# Substitutions in a nanobody designed against RaiA

The target was the ribosome-associated translation inhibitor RaiA from Pseudomonadota.

Target sequence: MQRPIQITFKDIPHSDAVETHIREKAAKLETFYPNIIGCHVTVELPHKHHHQGKQHNVRIDIKVPGSEIVVNRDKHEDIYVALRDAFDAAKRQVEEYGRKQRGDEASREKPATGGREPTED

Starting nanobody, numbered sequentially along the chain: QWQLVESGGGLVQAGGSLRLSCTASGFSISGYLLGWYRQTAGNEREWVAFIEDDGGTYYADSVKGRFTISRDNAKNTVYLQMNSLKPEDTAVYYCAAVRLSGGIEEHWGQGTPVTVSS

The predicted pose of the binder on its target:
């Protein structure tokens, strides 16, 4: 991963235990796609009421070459379950991105033998 | 009213094994992230392992392959099986239970000492 993992506790007290847990989950995610450029995890306590829009308890933003993967989860009663579910979904989307990248490269790629970018028109 | 109590610590020879237990009372560990930490005198508490409610496990690099965390929700207990112990594993071991239901809820035990002699 090219950038450190960013973790934001929005409107909640910081917890070293929760932060460590998020860092370890993000580290496991990187083992599936080592070309991840950056990862930002936001955890927010549910608000008692909403004036506008939908509020998500967990958001994961993953930057990859040429794209961004965004996962949101809302579990008002149990933010830990929302966090777990968000990372499970992020893993699936990163795996799908990786399969598409490998398939796209194989279908349009000529073997490079150390030259500059191959060009196909 | 609620508490976590660690047990199973003691003196053990390098290369040996210990199994730590941590039993909760006054609350159910079901739905909690459970973990083990350790601390030597004059140092910050060091994370050792986590186990999720669904059984997912995470380990610090210094203990991977040697330690195993497990949970038994029916006995309200979390375990740390410590194998191939080294003198560097000497510490007071603490268990923790963490949940994010309506806020951050953290429960910590009082610790159980482990001494590994060479």
């Amino acid at each position: 991963m090219q950038r450190p993992i960013q973790i934001t506790f929005k409107d909640i007290p910081h917890s070293d235990a929760v932060e460590t847990h998020i860092r370890e989950k993000a580290a496991k995610l990187e083992t599936f796609y080592p070309n991840i450029i950056g990862c930002h995890v936001t955890v927010e306590l549910p608000h008692k009421h909403h004036h506008q829009g939908k509020q998500h308890n967990v958001r994961i933003d993953i930057k990859v070459p040429g794209s961004e993967i965004v996962v949101n989860r809302d579990k008002h009663e149990d933010i830990y379950v929302a966090l777990r579910d968000a990372f499970d979904a992020a893993k699936r989307q990163v795996e799908e991105y990786g399969r598409k990248q490998r398939g796209d490269e194989a279908s349009r790629e000529k073997p490079a033998t150390g030259g500059r970018e191959p060009t196909e028109d | 009213q609620w508490q976590l109590v660690e047990s199973g610590g003691g003196l053990v020879q390098a290369g040996g094994s210990l199994r730590l237990s941590c039993t909760a009372s006054g609350f159910s560990i079901s739905g909690y992230l459970l973990g083990w930490y350790r601390q030597t005198a004059g140092n910050e508490r060091e994370w050792v392992a986590f186990i999720e409610d669904d059984g997912g496990t995470y380990y610090a690099d210094s203990v991977k392959g040697r330690f195993t965390i497990s949970r038994d929700n029916a006995k309200n207990t979390v375990y740390l099986q410590m194998n191939s112990l080294k003198p560097e594993d000497t510490a007071v071991y603490y268990c923790a239970a963490v949940r994010l239901s309506g806020g951050i809820e953290e429960h910590w035990g009082q610790g159980t000492p482990v001494t590994v002699s060479s």

All binding outcomes were computed from predicted structures, and nothing was measured.

## 1. Tryptophan in place of Gly103

With tryptophan in place of Gly103 in CDR3, the binder was predicted to bind less avidly. The glycine had only grazed the target's Leu45, and the mutant could not be placed reliably. The loop may have lacked room for an indole ring or needed glycine's flexibility. The starting design remained the parent sequence.

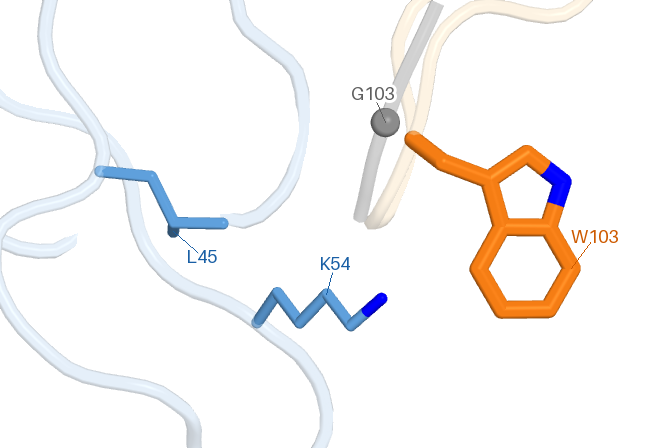
Tryptophan (orange) in place of Gly103 (gray), with target residues Leu45 and Lys54 (blue). The close-ups each come from a single predicted structure, whose polar contacts are dashed; the description keeps to bonds found in a majority of the models.

## 2. Leucine in place of Tyr58, arginine in place of Ser101

Once the binder acquired leucine at 58 in CDR2 and arginine at 101 in CDR3, the modelled complex was more stable. Tyr58 had lain against the target's His21, Glu24, Lys25 and Lys28, hydrogen bonding to Lys25; leucine kept only the packing against Lys25. Ser101 had skimmed the target's acidic Glu77 and Asp78, whereas arginine, whose charge suits that loop, rested on Glu77 and hydrogen bonded to its backbone.

Elsewhere, binder Asp53 gained a salt bridge to target Arg84, and binder Thr57 lost a backbone hydrogen bond to target Lys28. Neither substitution could be credited alone, and both entered the parent sequence.

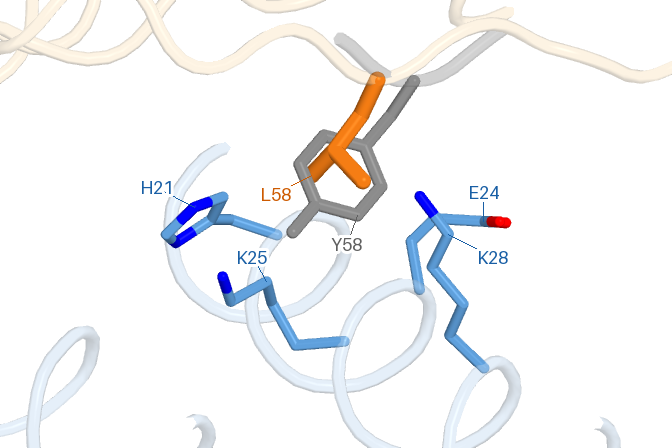
Leucine in place of Tyr58, with target His21, Glu24, Lys25 and Lys28.

## 3. Tyrosine in place of Leu33, phenylalanine in place of Glu106

These substitutions, in CDR1 and CDR3 respectively, made for a far looser predicted binder than the parent sequence. Leu33 had packed against target His21 and Tyr80, and Glu106 had hydrogen bonded to target Ser15. No dependable pose emerged to show which new ring was responsible.

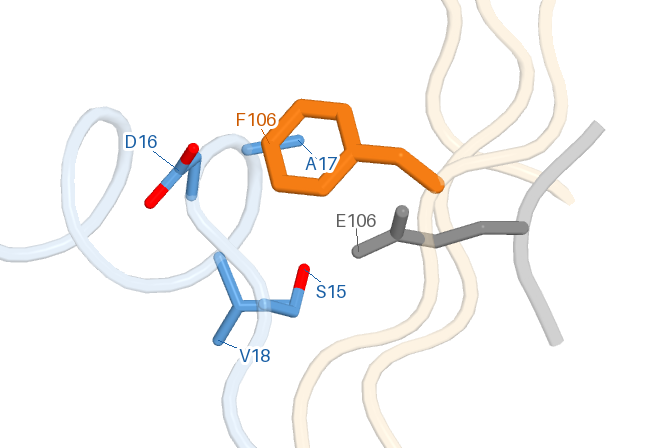
Phenylalanine in place of Glu106, laid onto the parent's pose, with target Ser15 through Val18.

## 4. Tyrosine in place of Leu33

With tyrosine alone in place of Leu33, the binder was expected to bind far less avidly. Again there was no convincing complex. The space that leucine occupied against target His21 and Tyr80 was probably too small for a phenol ring.

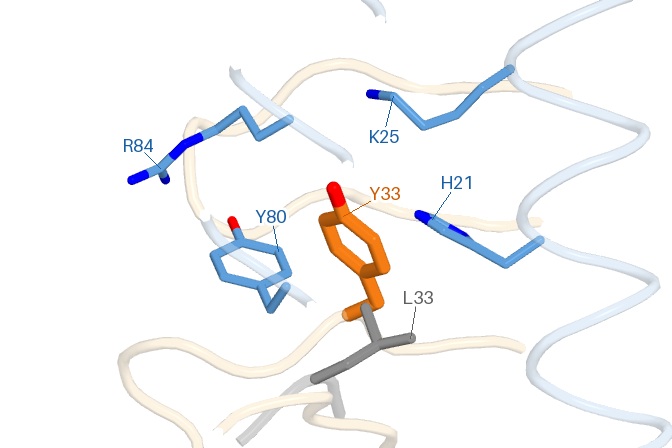
Tyrosine in place of Leu33, with target His21, Lys25, Tyr80 and Arg84.

## 5. Serine in place of Arg101, phenylalanine in place of Ile104

When the binder took on these two CDR3 substitutions, the computed complex was much less stable. Serine kept the hydrogen bond to the backbone of target Glu77 but packed against Asp78 instead. Phenylalanine touched target Pro13 and Ser15, where isoleucine had touched Ile12 and Ser15. Losing a positive charge beside the acidic loop was a plausible cause, though this mutant could not establish it.

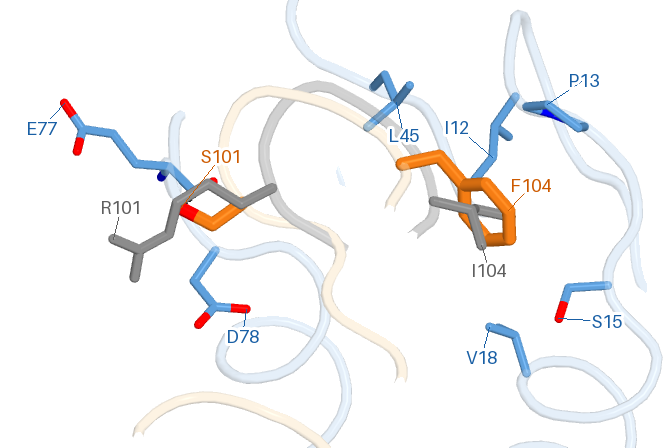
Phenylalanine in place of Ile104 and serine in place of Arg101, with target residues including Pro13, Ser15, Glu77 and Asp78.

## 6. Asparagine in place of Arg101, arginine in place of Glu106

This CDR3 pair gave, by prediction, a much looser binder than the parent sequence. Arg101 had engaged target Glu77 and Glu106 target Ser15, but the mutant's placement was too uncertain to follow either contact. Both substitutions altered charge, and either could have mattered.

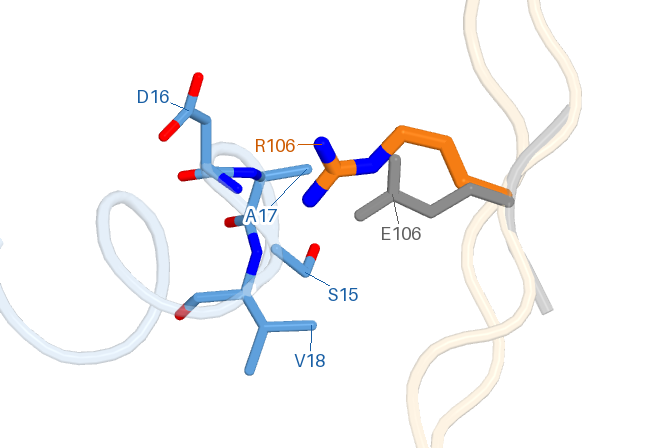
Arginine in place of Glu106, superposed on the parent's pose, with target Ser15 through Val18.

## 7. Arginine in place of Glu106

With only arginine in place of Glu106, the binder was predicted to bind far less avidly. No reliable pose was found even with Arg101 retained. Glutamate had hydrogen bonded to target Ser15, just ahead of a helix. Helix amino termini generally favor negative charge, which may explain why arginine fared poorly.

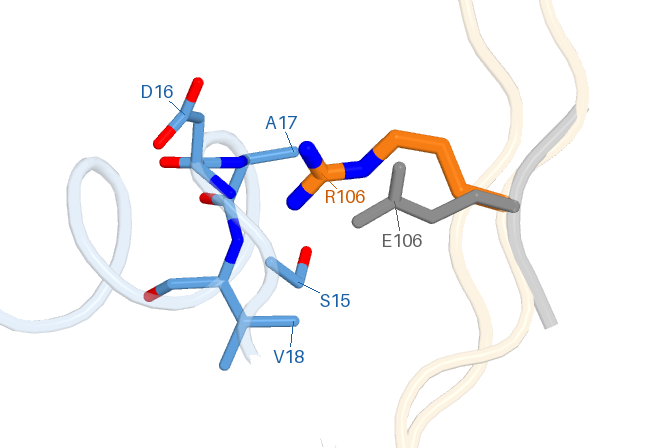
Arginine in place of Glu106, laid onto the parent's pose, with target Ser15, Asp16, Ala17 and Val18.

## 8. Arginine in place of Gly31, isoleucine in place of Asp54

After the binder acquired this pair, the modelled complex was about as stable as before. In CDR1, arginine only brushed target Asp78 and Tyr80, as glycine had. In CDR2, isoleucine gave up the salt bridge to target Arg84 but still lay against it, suggesting that the bridge was dispensable in this background. Neither substitution was kept.

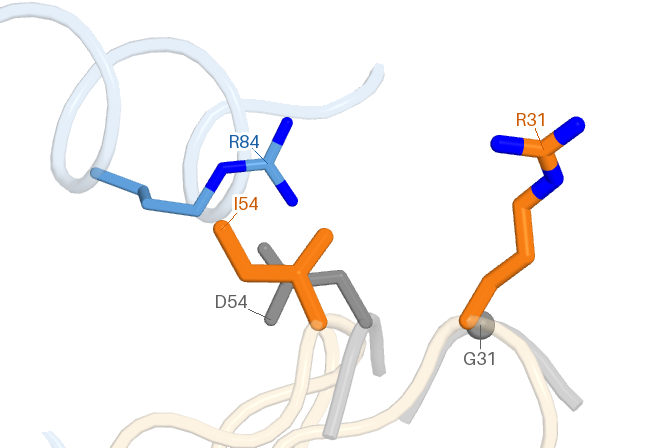
Isoleucine in place of Asp54 and arginine in place of Gly31, with target Arg84.

## 9. Phenylalanine in place of Ile104

Phenylalanine in place of Ile104 left the predicted binding neither appreciably tighter nor looser, and was not retained. The ring preserved contact with target Ile12 and Ser15 and added Pro13. This tolerance pointed to the loss of Arg101 as the main liability in mutant 5.

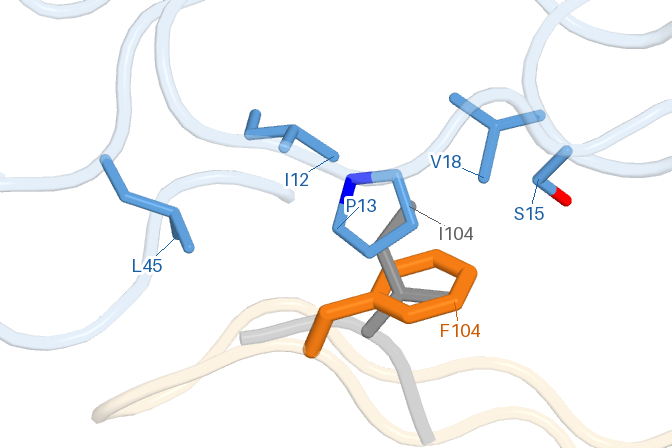
Phenylalanine in place of Ile104, with target Ile12, Pro13, Ser15, Val18 and Leu45.

## 10. Valine in place of Leu58

With valine in place of Leu58, the binder was expected to bind less avidly. Leucine had leaned on target Lys25, whereas valine scarcely reached it or Glu24. Valine was presumably too short to cover the lysine's aliphatic stem, and a new contact between binder Tyr37 and target Ala17 did not compensate.

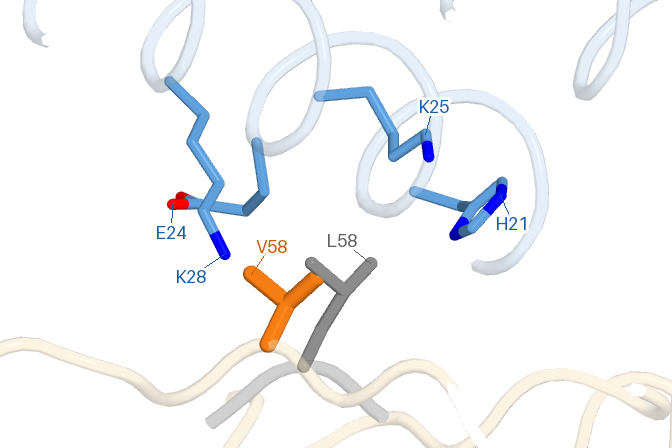
Valine in place of Leu58, with target His21, Glu24, Lys25 and Lys28.

## 11. Glutamate in place of Asp54

Given glutamate in place of Asp54, the computed complex was about as stable as before. The longer acid still packed against target Arg84, but neither it nor binder Asp53 formed a salt bridge there. Those bridges again seemed to matter little, and the parent sequence stood.

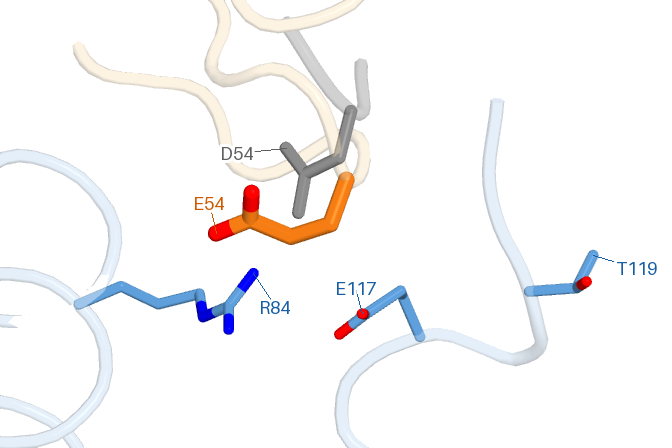
Glutamate in place of Asp54, with target Arg84, Glu117 and Thr119.

## 12. Isoleucine in place of Phe50, phenylalanine in place of Asp53

Together, these CDR2 substitutions produced a far looser predicted binder. Phe50 had covered target Ala17, Thr20 and His21, while Asp53 had engaged target Tyr80 and Arg84. The mutant had no trustworthy pose, and the effects of removing one ring and adding another could not be separated.

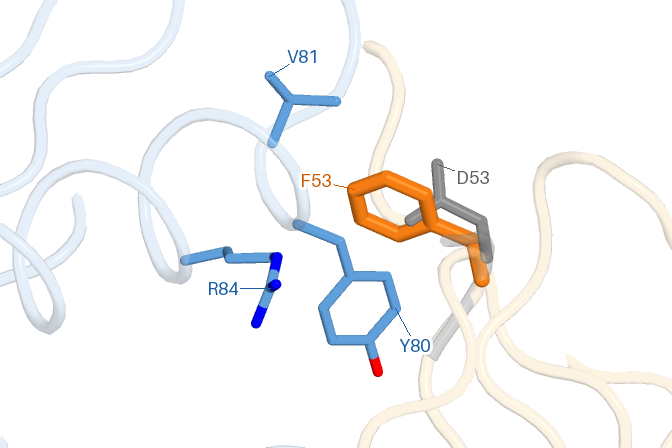
Phenylalanine in place of Asp53, with target Tyr80, Val81 and Arg84.

## 13. Serine in place of Arg101, threonine in place of Glu106

With serine at 101 and threonine at 106, the binder was predicted to bind much less avidly. Two long, charged side chains that had reached target Glu77 and Ser15 became short and neutral, and no clear binding mode remained. This agreed with earlier mutants at both positions without isolating either.

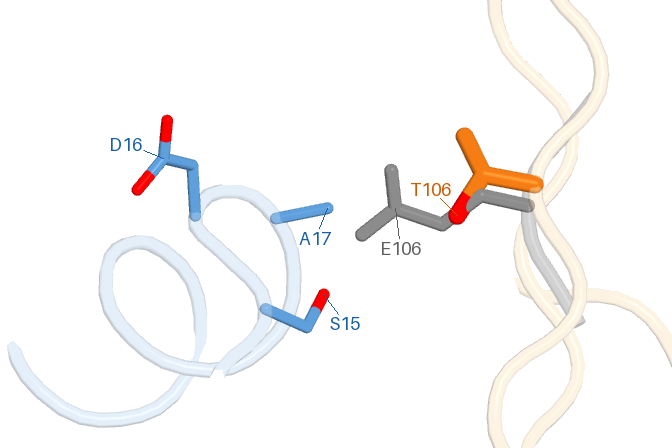
Threonine in place of Glu106, with target Ser15, Asp16 and Ala17.

## 14. Proline in place of Asp53

Once the binder acquired proline in place of Asp53, the modelled complex was far more stable. Aspartate had made a salt bridge to target Arg84 and a backbone hydrogen bond to Tyr80, but sat near the like charge of target Asp78. Proline kept only the packing against Tyr80; it may have relieved repulsion, stiffened CDR2, or both.

Binder Asp54 now packed against and hydrogen bonded to target Tyr80, and binder Ile104 reached target Phe9, although binder Leu33 and Leu100 lost contact with target Tyr80 and Val18, respectively. Proline joined the parent sequence.

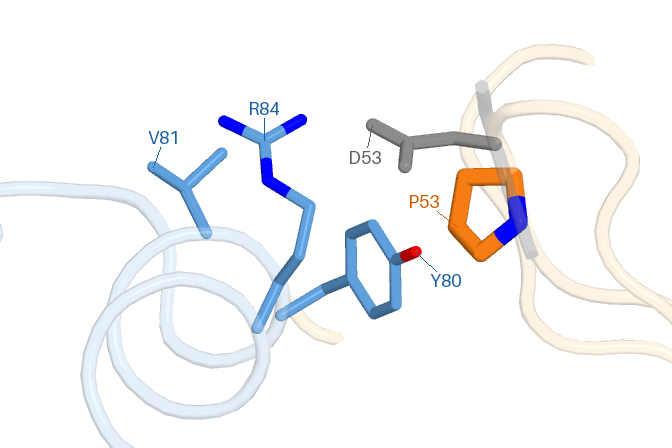
Proline in place of Asp53, with target Tyr80, Val81 and Arg84.

## 15. Methionine in place of Leu100

Methionine in place of Leu100 in CDR3 made a tighter predicted binder than the parent sequence. It preserved the packing against target Ile79 and Tyr80 and the main-chain hydrogen bond to Ile79, and also reached Val18. Its longer, flexible chain probably filled this hydrophobic patch better. Binder Glu106 lost hydrogen bonds to the backbone of target Asp16 and Ala17, but methionine was carried forward.

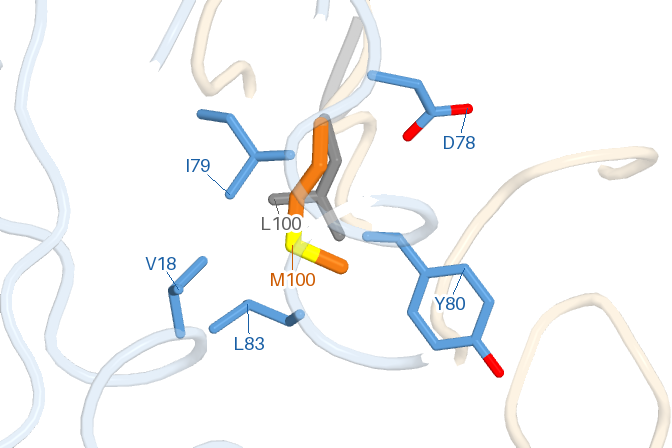
Methionine in place of Leu100, with target Val18, Asp78, Ile79, Tyr80 and Leu83.

## 16. Glutamate in place of Thr57

With glutamate in place of Thr57 in CDR2, the binder was expected to bind much as before. Both residues merely skirted target Lys28, so the added charge found no salt bridge. Threonine stayed.

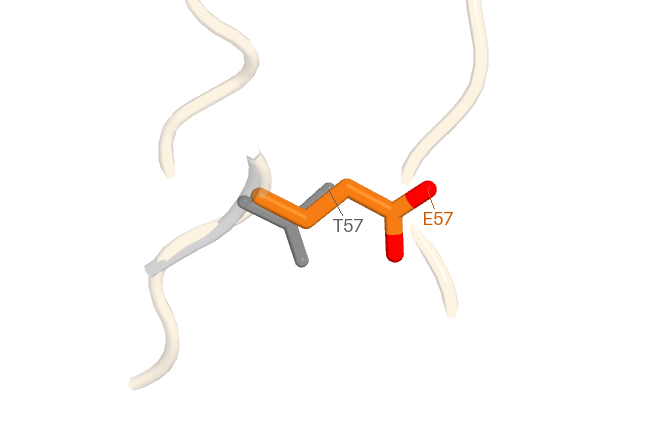
Glutamate in place of Thr57, with no target residue near enough to draw.

## 17. Alanine in place of Phe50

When alanine stood in place of Phe50, the computed complex was far less stable. The ring had lain across the target helix at Ala17, Thr20 and His21, whereas alanine made no lasting contact. A methyl group apparently left that surface uncovered, despite new packing between binder Glu52 and target His21.

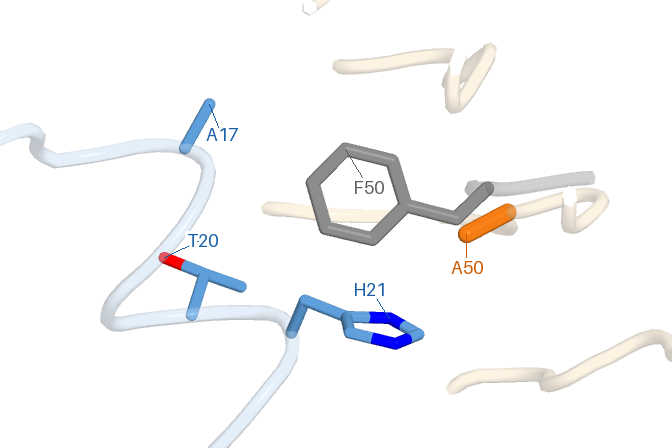
Alanine in place of Phe50, with target Ala17, Thr20 and His21.

## 18. Glycine in place of Asp54, proline in place of Ile104

These substitutions yielded a much looser predicted binder. Glycine lost aspartate's hold on target Tyr80 and Arg84. Proline touched target Pro13 and Ser15 but abandoned the hydrophobic Phe9, Val18 and Ile79. Binder Met100 also lost its main-chain bond to target Ile79, suggesting that CDR3 had shifted, though neither substitution could be blamed alone.

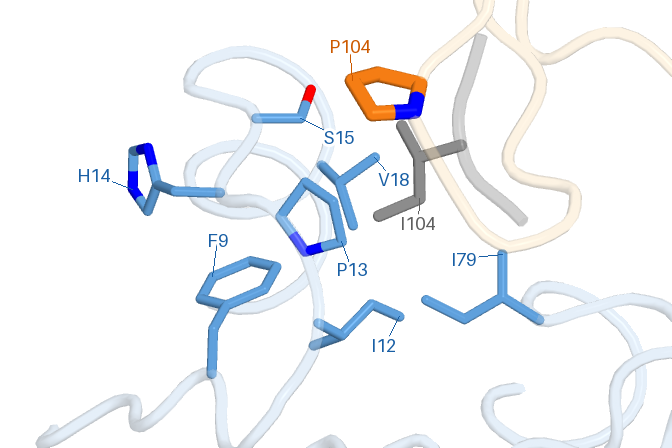
Proline in place of Ile104, with target residues including Phe9, Pro13, Ser15, Val18 and Ile79.

## 19. Phenylalanine in place of Asp54, asparagine in place of Gly103

With phenylalanine at 54 and asparagine at 103, the binder was predicted to bind far less avidly. Phenylalanine still lay against target Tyr80 but lacked the hydrogen bond to it and the salt bridge to Arg84. Asparagine, replacing a glycine that made little contact, hydrogen bonded to target Lys54, while binder Met100 and Ile104 lost target Val18 and Phe9, respectively. Either the missing polar bonds or a rearranged CDR3 could have been responsible.

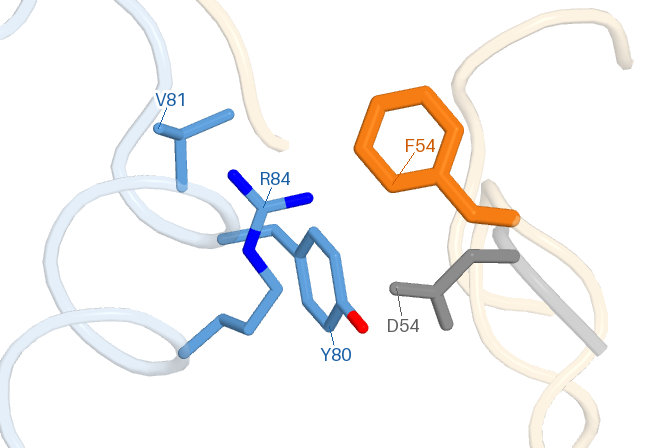
Phenylalanine in place of Asp54, with target Tyr80, Val81 and Arg84.

## What RaiA wanted from a binder

The best design was mutant 15, carrying Pro53, Leu58, Met100 and Arg101. Its interface was confidently modelled, and its predicted binding far exceeded that of the start.

Final sequence: QWQLVESGGGLVQAGGSLRLSCTASGFSISGYLLGWYRQTAGNEREWVAFIEPDGGTLYADSVKGRFTISRDNAKNTVYLQMNSLKPEDTAVYYCAAVRMRGGIEEHWGQGTPVTVSS

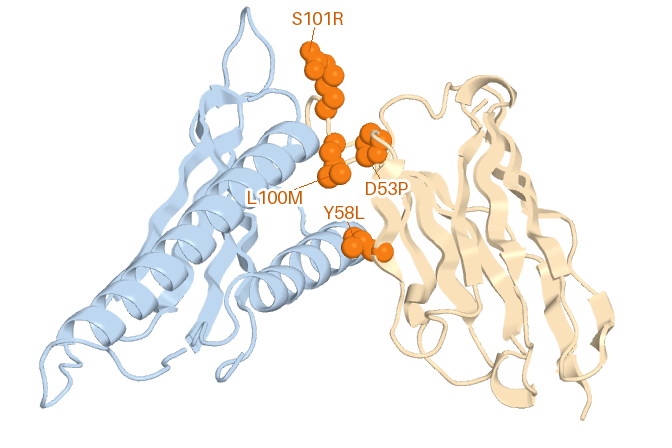
The final complex, with the target pale blue, the binder pale orange and side chains that differ from the start as orange spheres.

Along the target helix from Ala17 to Lys28, the predictions favored hydrophobic cover from the binder: aromatic rings at 47 and 50, and leucines at 33 and 58. Binder Glu52, which like Trp47 was never varied, added polar bonds to target His21 and Lys25. Binder Met100 and Ile104 shared the apolar patch at target Val18 and Ile79, while binder Pro53 and Asp54 met target Tyr80.

The favored charges were arginine at 101, which finally formed salt bridges with target Glu77 and Asp78, and glutamate at 106 beside target Ser15. The predictions argued against bulky rings at binder positions 33 and 103, short side chains at 50 and 58, aspartate at 53 and arginine at 106.